Interviewer: The target is a DUF4019 domain-containing protein from Pseudoalteromonas.

Target sequence: MRNLIAILCLITATLSWAQAPKVIDVSKEIEPTTSWLEEVDSGKYAASWQQAGAFFQENVPQTLWVSKLEQVRRPLGAVKSREGVSRQVLTSIPQLPDGDYVILEFQTDFENKAQSIETVMLKKSAEQWSVIGYFIQ

Starting minibinder: KRYRFYINLEDGSKIKFEFSEDNKTVEANYKDEKTGLYKTEFLAVFPVKTKEQVEKVAEFVKEMIKGMGPVSIEVEEVN

This is the structural model for those sequences.
Amino acid sequence: MRNLIAILCLITATLSWAQAPKVIDVSKEIEPTTSWLEEVDSGKYAASWQQAGAFFQENVPQTLWVSKLEQVRRPLGAVKSREGVSRQVLTSIPQLPDGDYVILEFQTDFENKAQSIETVMLKKSAEQWSVIGYFIQ
Amino acid sequence: KRYRFYINLEDGSKIKFEFSEDNKTVEANYKDEKTGLYKTEFLAVFPVKTKEQVEKVAEFVKEMIKGMGPVSIEVEEVN
Repeated sequence: MRNLIAILCLITATLSWAQAPKVIDVSKEIEPTTSWLEEVDSGKYAASWQQAGAFFQENVPQTLWVSKLEQVRRPLGAVKSREGVSRQVLTSIPQLPDGDYVILEFQTDFENKAQSIETVMLKKSAEQWSVIGYFIQ
Repeated sequence: KRYRFYINLEDGSKIKFEFSEDNKTVEANYKDEKTGLYKTEFLAVFPVKTKEQVEKVAEFVKEMIKGMGPVSIEVEEVN
């Protein structure tokens, strides 16, 4: 079952981000992130690599990515719910080029692990947001 | 040279982070043996060449996991 957590993310984000001018701007990174997560949730790991864009692809081999997601996501089971809980905008991350970055956090319940935090790191290139990191805690 | 770093947690455990052979990405596994929960994993692009750069990455990553009670970092060179 897929939950459209994007609506909850926006509501939750207004509690966390609503008063910052840059955060109030329509978050163009949220839709690419939820689209990407749909591919991951569906087990379409090669597609998620393709959607991540050139920066990620130049640094992460596709076969390693697919193998990593099998290892990470299979034991967790299906997503039961996902709620966005944090959005952070950065222009500098150590060892990465200066630019536009967003870090999104979700509180996600998986079938086999409740109350996980998923973190998605995004980089903007050529006016498009794409994933450069994925953490599950 | 390859690198790894650890983030020490308030409960005395630590999370091990290992860089790829080309030092372009970093990965971690964390197993909570007390609750029996499945491992959680970390993967992100952080190209590094020196120990000092690894230290900067580790401090940044430590701030990203603050809900787990991180207290310090350690950096290690691997032969």

Designer: All structures and outcomes here are computed predictions, and none has been tested experimentally.

Interviewer: The first mutant is T40L. The binder's Thr40, on strand 4, only grazes the target's Lys113, Ile136 and Gln137. What happens?

Designer: It is predicted to stabilize the complex and becomes the working design. Leu40 packs against the target's Phe135, probably because a longer, nonpolar side chain can reach that ring.

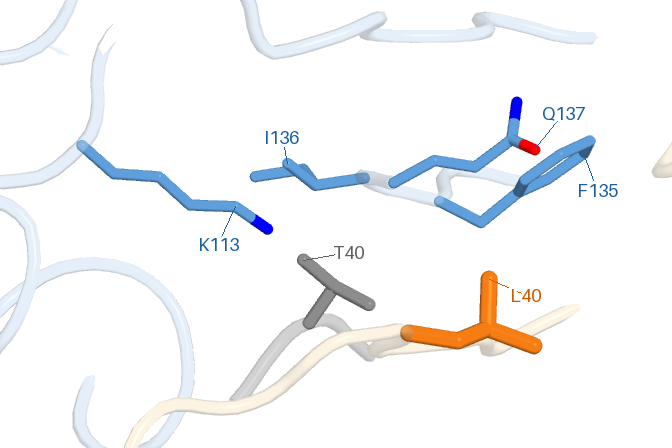
T40L near target Lys113, Phe135, Ile136 and Gln137, with the old side chain gray, the new one orange and target residues blue. Throughout, dashed lines are the polar contacts of just the one model drawn; the discussion ignores those that don't recur across predictions.

Interviewer: What about K39H? The binder's Lys39 skims the target's Lys113, Ile136 and Gln137.

Designer: That scores below the working design, so we drop it. His39 is just as peripheral, and the contacts don't explain the loss.

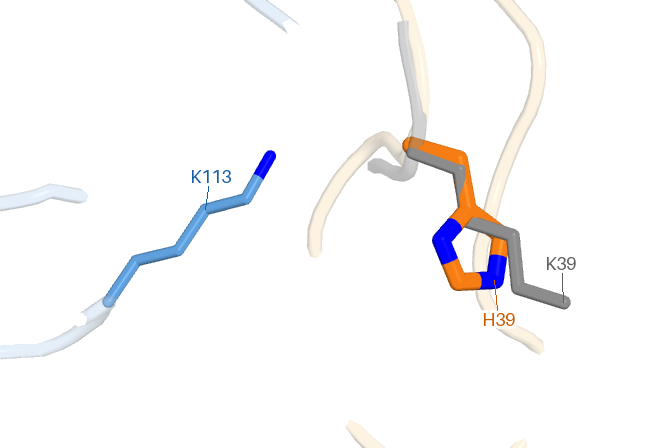
K39H beside target Lys113.

Interviewer: Now L43I with V48F. The binder's Leu43 rests on the target's Trp65 and Lys68 and pairs its backbone with Tyr134, while Val48 hardly meets Gln95.

Designer: The mutant comes out far behind in the prediction, with no reliable binding arrangement to inspect. Isoleucine branches close to the backbone and may fit poorly, or phenylalanine may crowd its loop. I can't separate them.

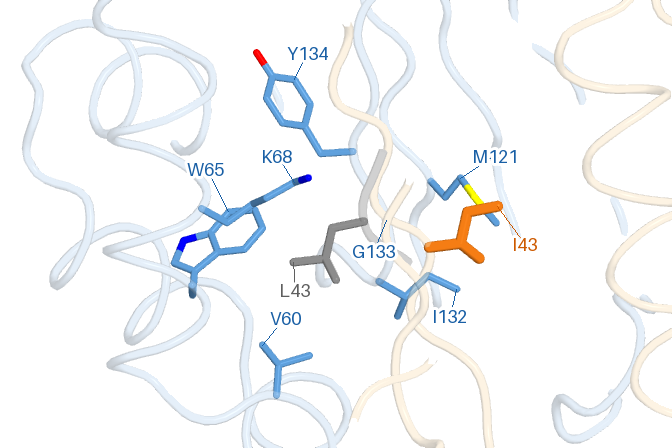
L43I laid onto the working design's pose, near target Trp65, Lys68 and Tyr134.

Interviewer: And K24V with E41Q? The binder's Lys24 lies against the target's Asn59. Glu41 forms a salt bridge with the target's Lys68, hydrogen-bonds to Gln71, touches Val72 and pairs with Ile136's backbone.

Designer: This is expected to be a weaker binder. Val24 still meets Asn59, but neutral Gln41 keeps only Val72 and Ile136, and neighboring hydrogen bonds to Lys68 and Gln71 disappear. Those losses may be the cost.

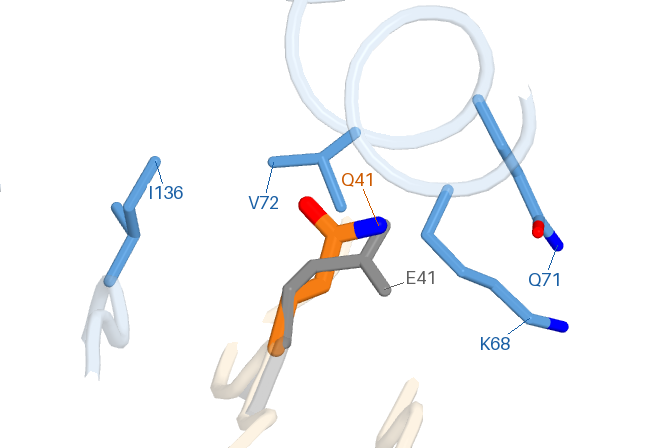
E41Q among target Lys68, Gln71, Val72 and Ile136.

Interviewer: Suppose that glutamate changes through E41R, alongside F60H. The binder's Phe60, on helix 1, covers the target's Leu90, Ile93 and Pro94.

Designer: The pair is predicted to be harmful. Arg41 bonds to Gln71's backbone but gives up the salt bridge, putting positive charge near Lys68. His60, smaller and more polar, loses Leu90. Either could be responsible.

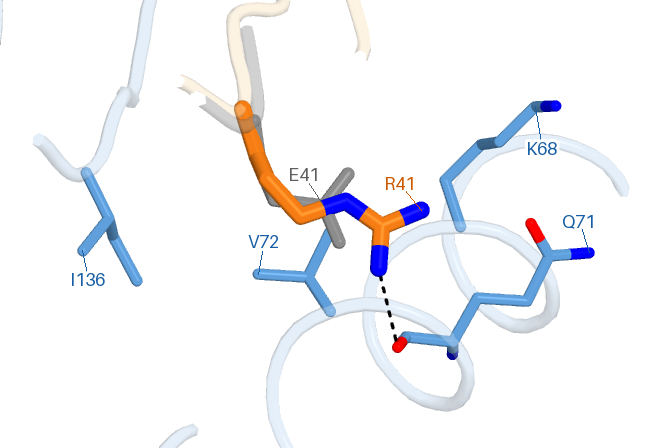
E41R with target Lys68, Gln71, Val72 and Ile136.

Interviewer: How about E41A with K39H, replacing the salt-bridging glutamate and the peripheral lysine?

Designer: It scores far above the working design and takes its place. Ala41 retains Val72 and the Ile136 pairing, and His39 stays marginal. The binder's Tyr38 now reaches Val72, and Leu43 adds the target's Phe56 and Val60. Since K39H alone scores lower, alanine is the likely source. A small side chain may let the surfaces settle together, outweighing the salt bridge.

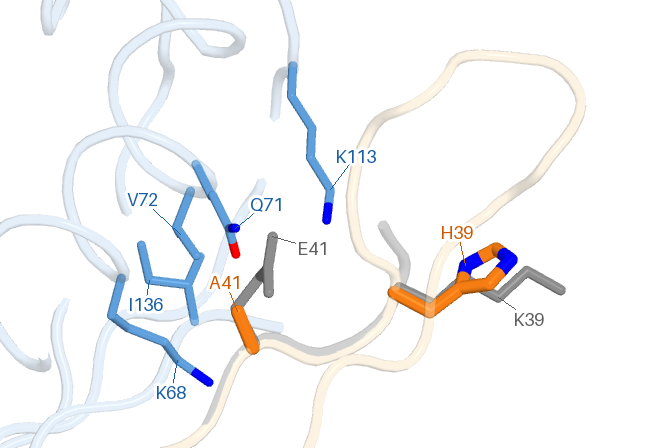
E41A and K39H near target Lys68, Gln71, Val72, Lys113 and Ile136.

Interviewer: Next, T25H and M64Q. The binder's Thr25 contacts the target's Asn59 and Val60, and Met64 lies on its Met121 and Phe135.

Designer: Together they are predicted to be helpful, and both join the working design. His25 hydrogen-bonds to Asn59's backbone while keeping Val60. Gln64 trades nonpolar packing for a hydrogen bond to the target's Gln88. Either new bond could account for the gain.

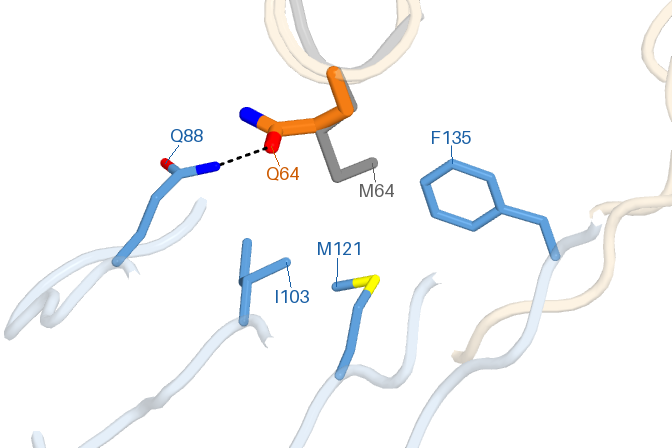
M64Q among target Gln88, Ile103, Met121 and Phe135.

Interviewer: What does V45E do? The binder's Val45 nestles against the target's Phe55, Phe56 and Asn59, pairing its backbone with Ile132.

Designer: It is predicted to destabilize the complex severely. Glu45 keeps only Phe55, the pairing vanishes, and the binder's Leu40 comes off Phe135. This aromatic patch probably can't compensate a charge for being taken out of water.

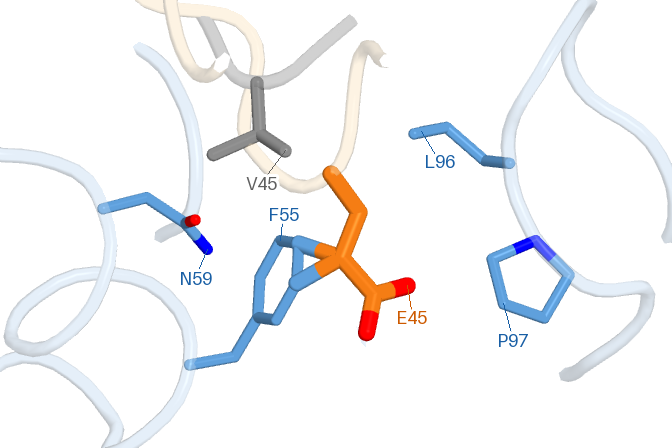
V45E near target Phe55 and Asn59, with the old binder laid onto the new pose.

Interviewer: Take A28K with Q64E. The binder's Ala28 bonds through its backbone to the target's Lys68, and Gln64 bonds to Gln88.

Designer: That scores far below the working design. Lys28 hardly contacts Lys68, and Glu64 loses Gln88, touching Phe135 and sitting close to the target's Glu105. Each puts like charges near one another, so repulsion is plausible at either site.

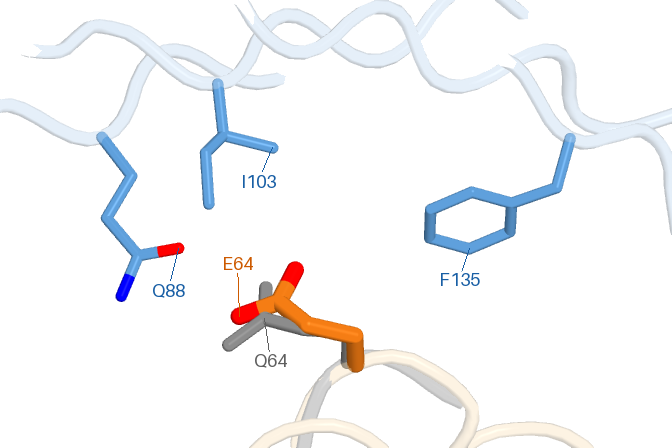
Q64E near target Gln88, Ile103 and Phe135.

Interviewer: And V45L with V57I? The binder's Val45 occupies the Phe55 and Phe56 patch, and Val57 leans on the target's Gln95.

Designer: They come out behind in the prediction. Ile57 adds the target's Pro94, but Leu45 leaves the aromatic rings and the Ile132 pairing, instead touching Gln95 and bonding through its backbone to Asn59. I suspect shape matters here as well as hydrophobicity.

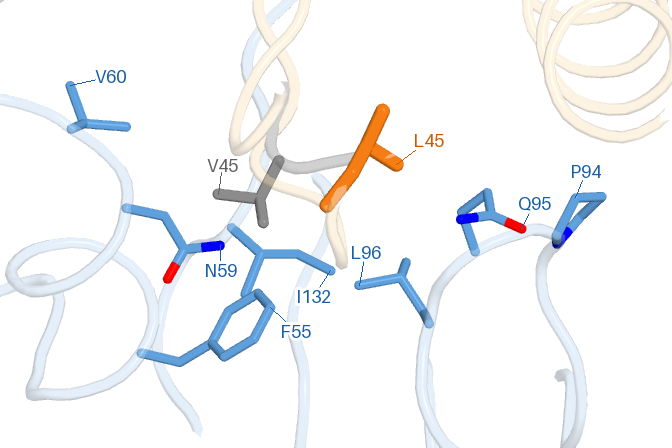
V45L near target Phe55, Asn59, Gln95 and Ile132.

Interviewer: What of K24E and L37E, in the binder's loops? Lys24 touches the target's Asn59, and Leu37 its Pro75.

Designer: I expect a weaker binder from the prediction. Glu24 keeps Asn59, whereas Glu37 leaves Pro75 and merely brushes Lys113. Losing that nonpolar contact may explain it, though both substitutions also add negative charge.

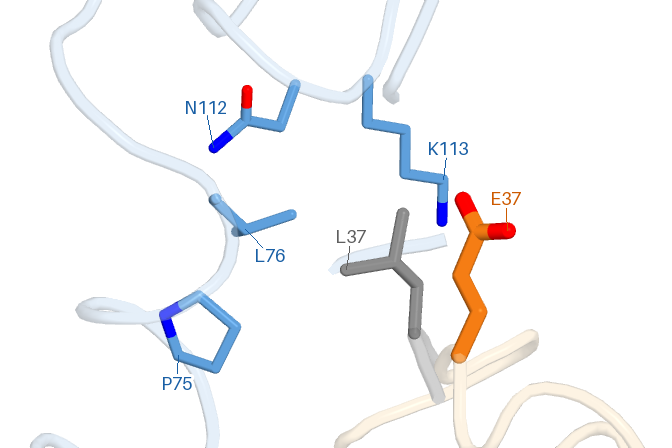
L37E near target Pro75, Leu76, Asn112 and Lys113.

Interviewer: Then L40V with V57F. The binder's Leu40 sits on the target's Phe135, and Val57 on Gln95.

Designer: The combination is predicted to be very harmful. Val40 still touches Phe135, but Phe57 leaves Gln95 and only grazes Pro94, and the binder's Pro47 loses its backbone bond to Gln95. The ring may be too bulky beside that target loop, although the shorter valine could contribute.

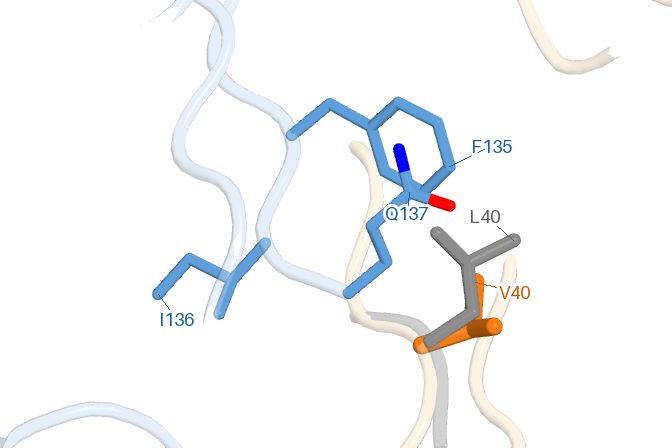
L40V beside target Phe135, Ile136 and Gln137.

Interviewer: How do K24Q and I65L fare? The binder's Lys24 meets the target's Asn59, and Ile65 meets Phe135.

Designer: They are predicted to be harmless, with no real gain, so the working design stands. Gln24 keeps Asn59, and Leu65 keeps Phe135 while adding Gln137. Both seem to do their predecessors' jobs.

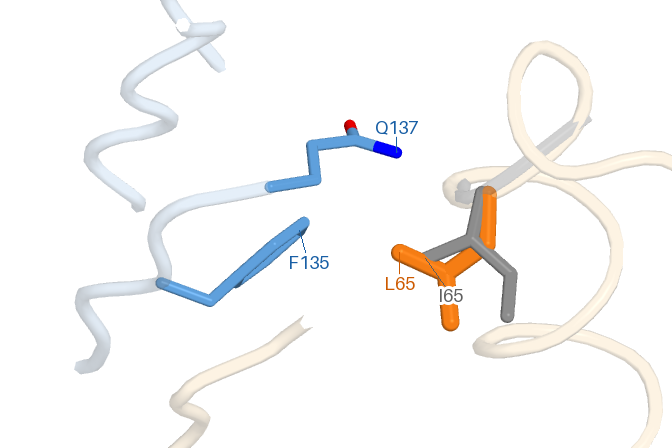
I65L beside target Phe135 and Gln137.

Interviewer: What about K24M with A41P? The binder's Lys24 borders the target's Asn59, and Ala41 touches Val72 and pairs with Ile136.

Designer: This mutant comes out far behind in the prediction. Met24 retains Asn59, and Pro41 keeps alanine's contacts and also packs against Ile136, though the binder's Tyr38 loses its backbone bond to Lys113. The contacts explain little. Proline lacks an amide hydrogen and restricts the backbone, so it may strain the strand.

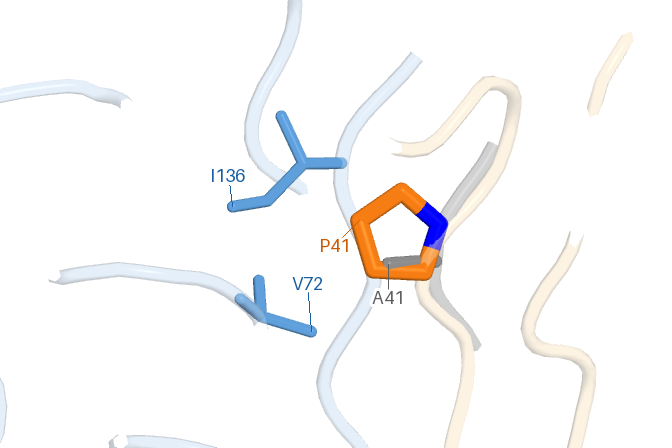
A41P with target Val72 and Ile136.

Interviewer: Now E27Q and F46I. The binder's Glu27 forms a salt bridge with the target's Lys68, and Phe46 covers Ile93 and Met121.

Designer: The mutant scores about level with the working design and isn't kept. Gln27 hydrogen-bonds to Lys68, so the charge seems dispensable. Ile46 only skims the target's Pro94, Gln95 and Leu96, but the binder's Ala44 and Phe60 pick up Met121, perhaps compensating.

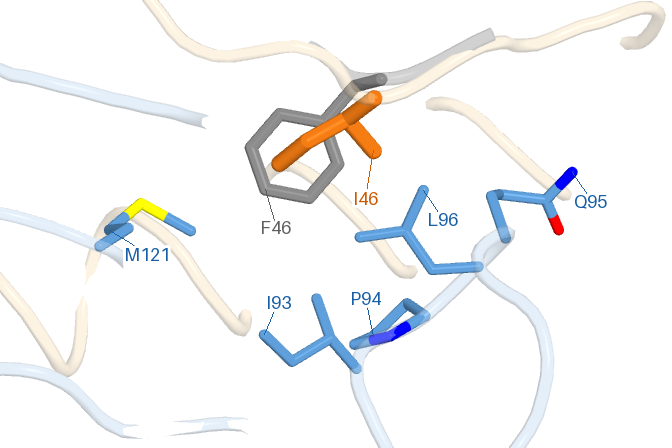
F46I near target Ile93, Pro94, Gln95, Leu96 and Met121.

Interviewer: And A41I with P47T? The binder's Ala41 contacts the target's Val72 and Ile136, and Pro47's backbone bonds to Gln95.

Designer: They are predicted to destabilize the complex. Both new residues preserve those contacts, but the binder's Tyr38 comes off Val72, and Ala28 loses its bond to Lys68. Extra bulk at 41 may displace its neighbors, or threonine may loosen the loop.

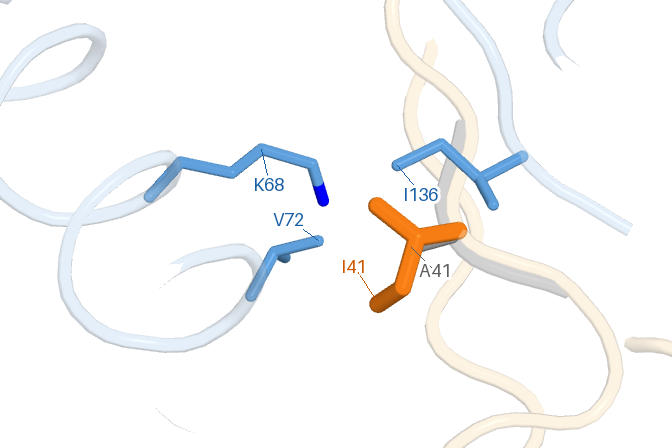
A41I among target Lys68, Val72 and Ile136.

Interviewer: Consider K24R with V45I. The binder's Lys24 touches the target's Asn59, and Val45 lies against Phe55, Phe56 and Asn59, paired with Ile132.

Designer: The prediction is essentially a tie, and the working design stays. Arg24 adds a hydrogen bond to Asn59. Ile45 keeps valine's contacts and also packs against the target's Val60 and Ile132. Unlike leucine, isoleucine shares valine's branching next to the backbone, which may preserve the pairing.

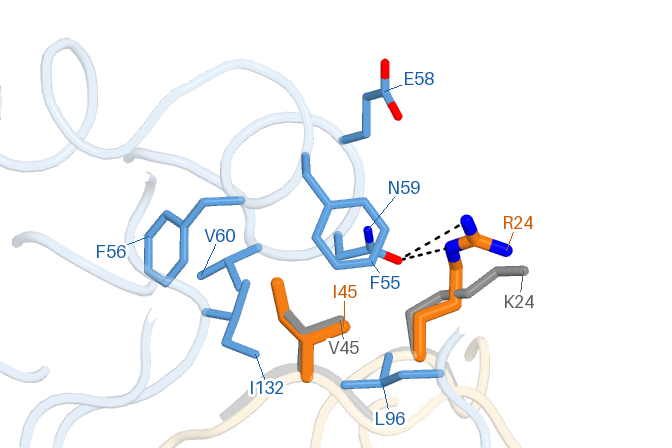
V45I and K24R near target Phe55, Phe56, Asn59, Val60 and Ile132.

Interviewer: What happens with V48T and I65P? The binder's Val48 is scarcely in contact with the target's Gln95, and Ile65 rests on Phe135.

Designer: That is expected to be a much weaker binder. Thr48 hydrogen-bonds to Gln95, and Pro65 touches Phe135 and Gln137, but the binder's Ala28 and Asn29 lose their bonds to Lys68. Proline probably disturbs helix 1, though its effect isn't isolated.

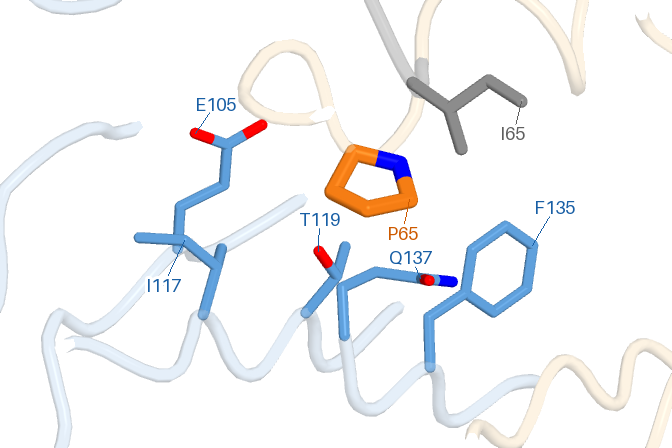
I65P near target Glu105, Phe135 and Gln137.

Interviewer: And A41L with F46L? The binder's Ala41 meets the target's Val72 and Ile136, and Phe46 meets Ile93 and Met121.

Designer: It scores below the working design. Leu41 keeps alanine's contacts, but Tyr38 again leaves Val72. Leu46 exchanges its partners for the target's Leu96. Since the mutant with F46I holds level, I lean toward crowding at 41 as the cause.

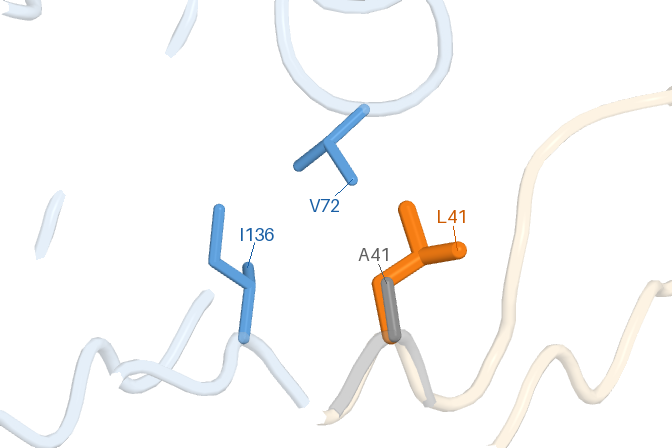
A41L with target Val72 and Ile136.

Interviewer: Which design is best overall?

Designer: The one carrying T25H, K39H, T40L, E41A and M64Q. It scores far above the start, with a confidently predicted interface.

Final sequence: KRYRFYINLEDGSKIKFEFSEDNKHVEANYKDEKTGLYHLAFLAVFPVKTKEQVEKVAEFVKEQIKGMGPVSIEVEEVN

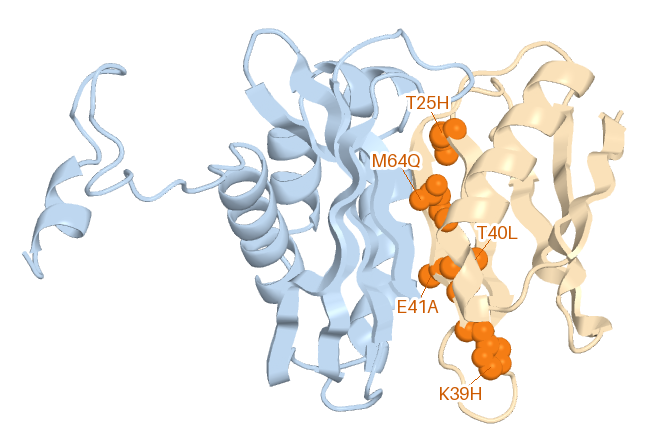
The final complex, with the target pale blue, the binder pale orange and side chains that differ from the start as orange spheres.

Interviewer: So what does this target want from a binder?

Designer: The predictions favor a strand whose positions 41, 43 and 45 pair with the backbones of the target's Ile136, Tyr134 and Ile132. On that strand, they prefer leucine at 40 against Phe135, a small alanine at 41 beside Val72, and valine or isoleucine at 45 against Phe55 and Phe56. Leucine at 43 covers Trp65, though its only replacement comes paired with another substitution.

Around the strand, the favored binder has Leu37 on the target's Pro75, Phe60 over Leu90 and Ile93, and an aliphatic residue at 65 on Phe135. His25 and Gln64 supply hydrogen bonds to the target's Asn59 and Gln88, and position 27 accepts glutamate or glutamine facing Lys68.

The clearest thing to avoid is glutamate at 45. With less certainty, because the substitutions come in pairs, the predictions also disfavor leucine at 45, larger side chains at 41, an aromatic ring at 57, proline at 41 or 65, and like charges near the target's Lys68 or Glu105.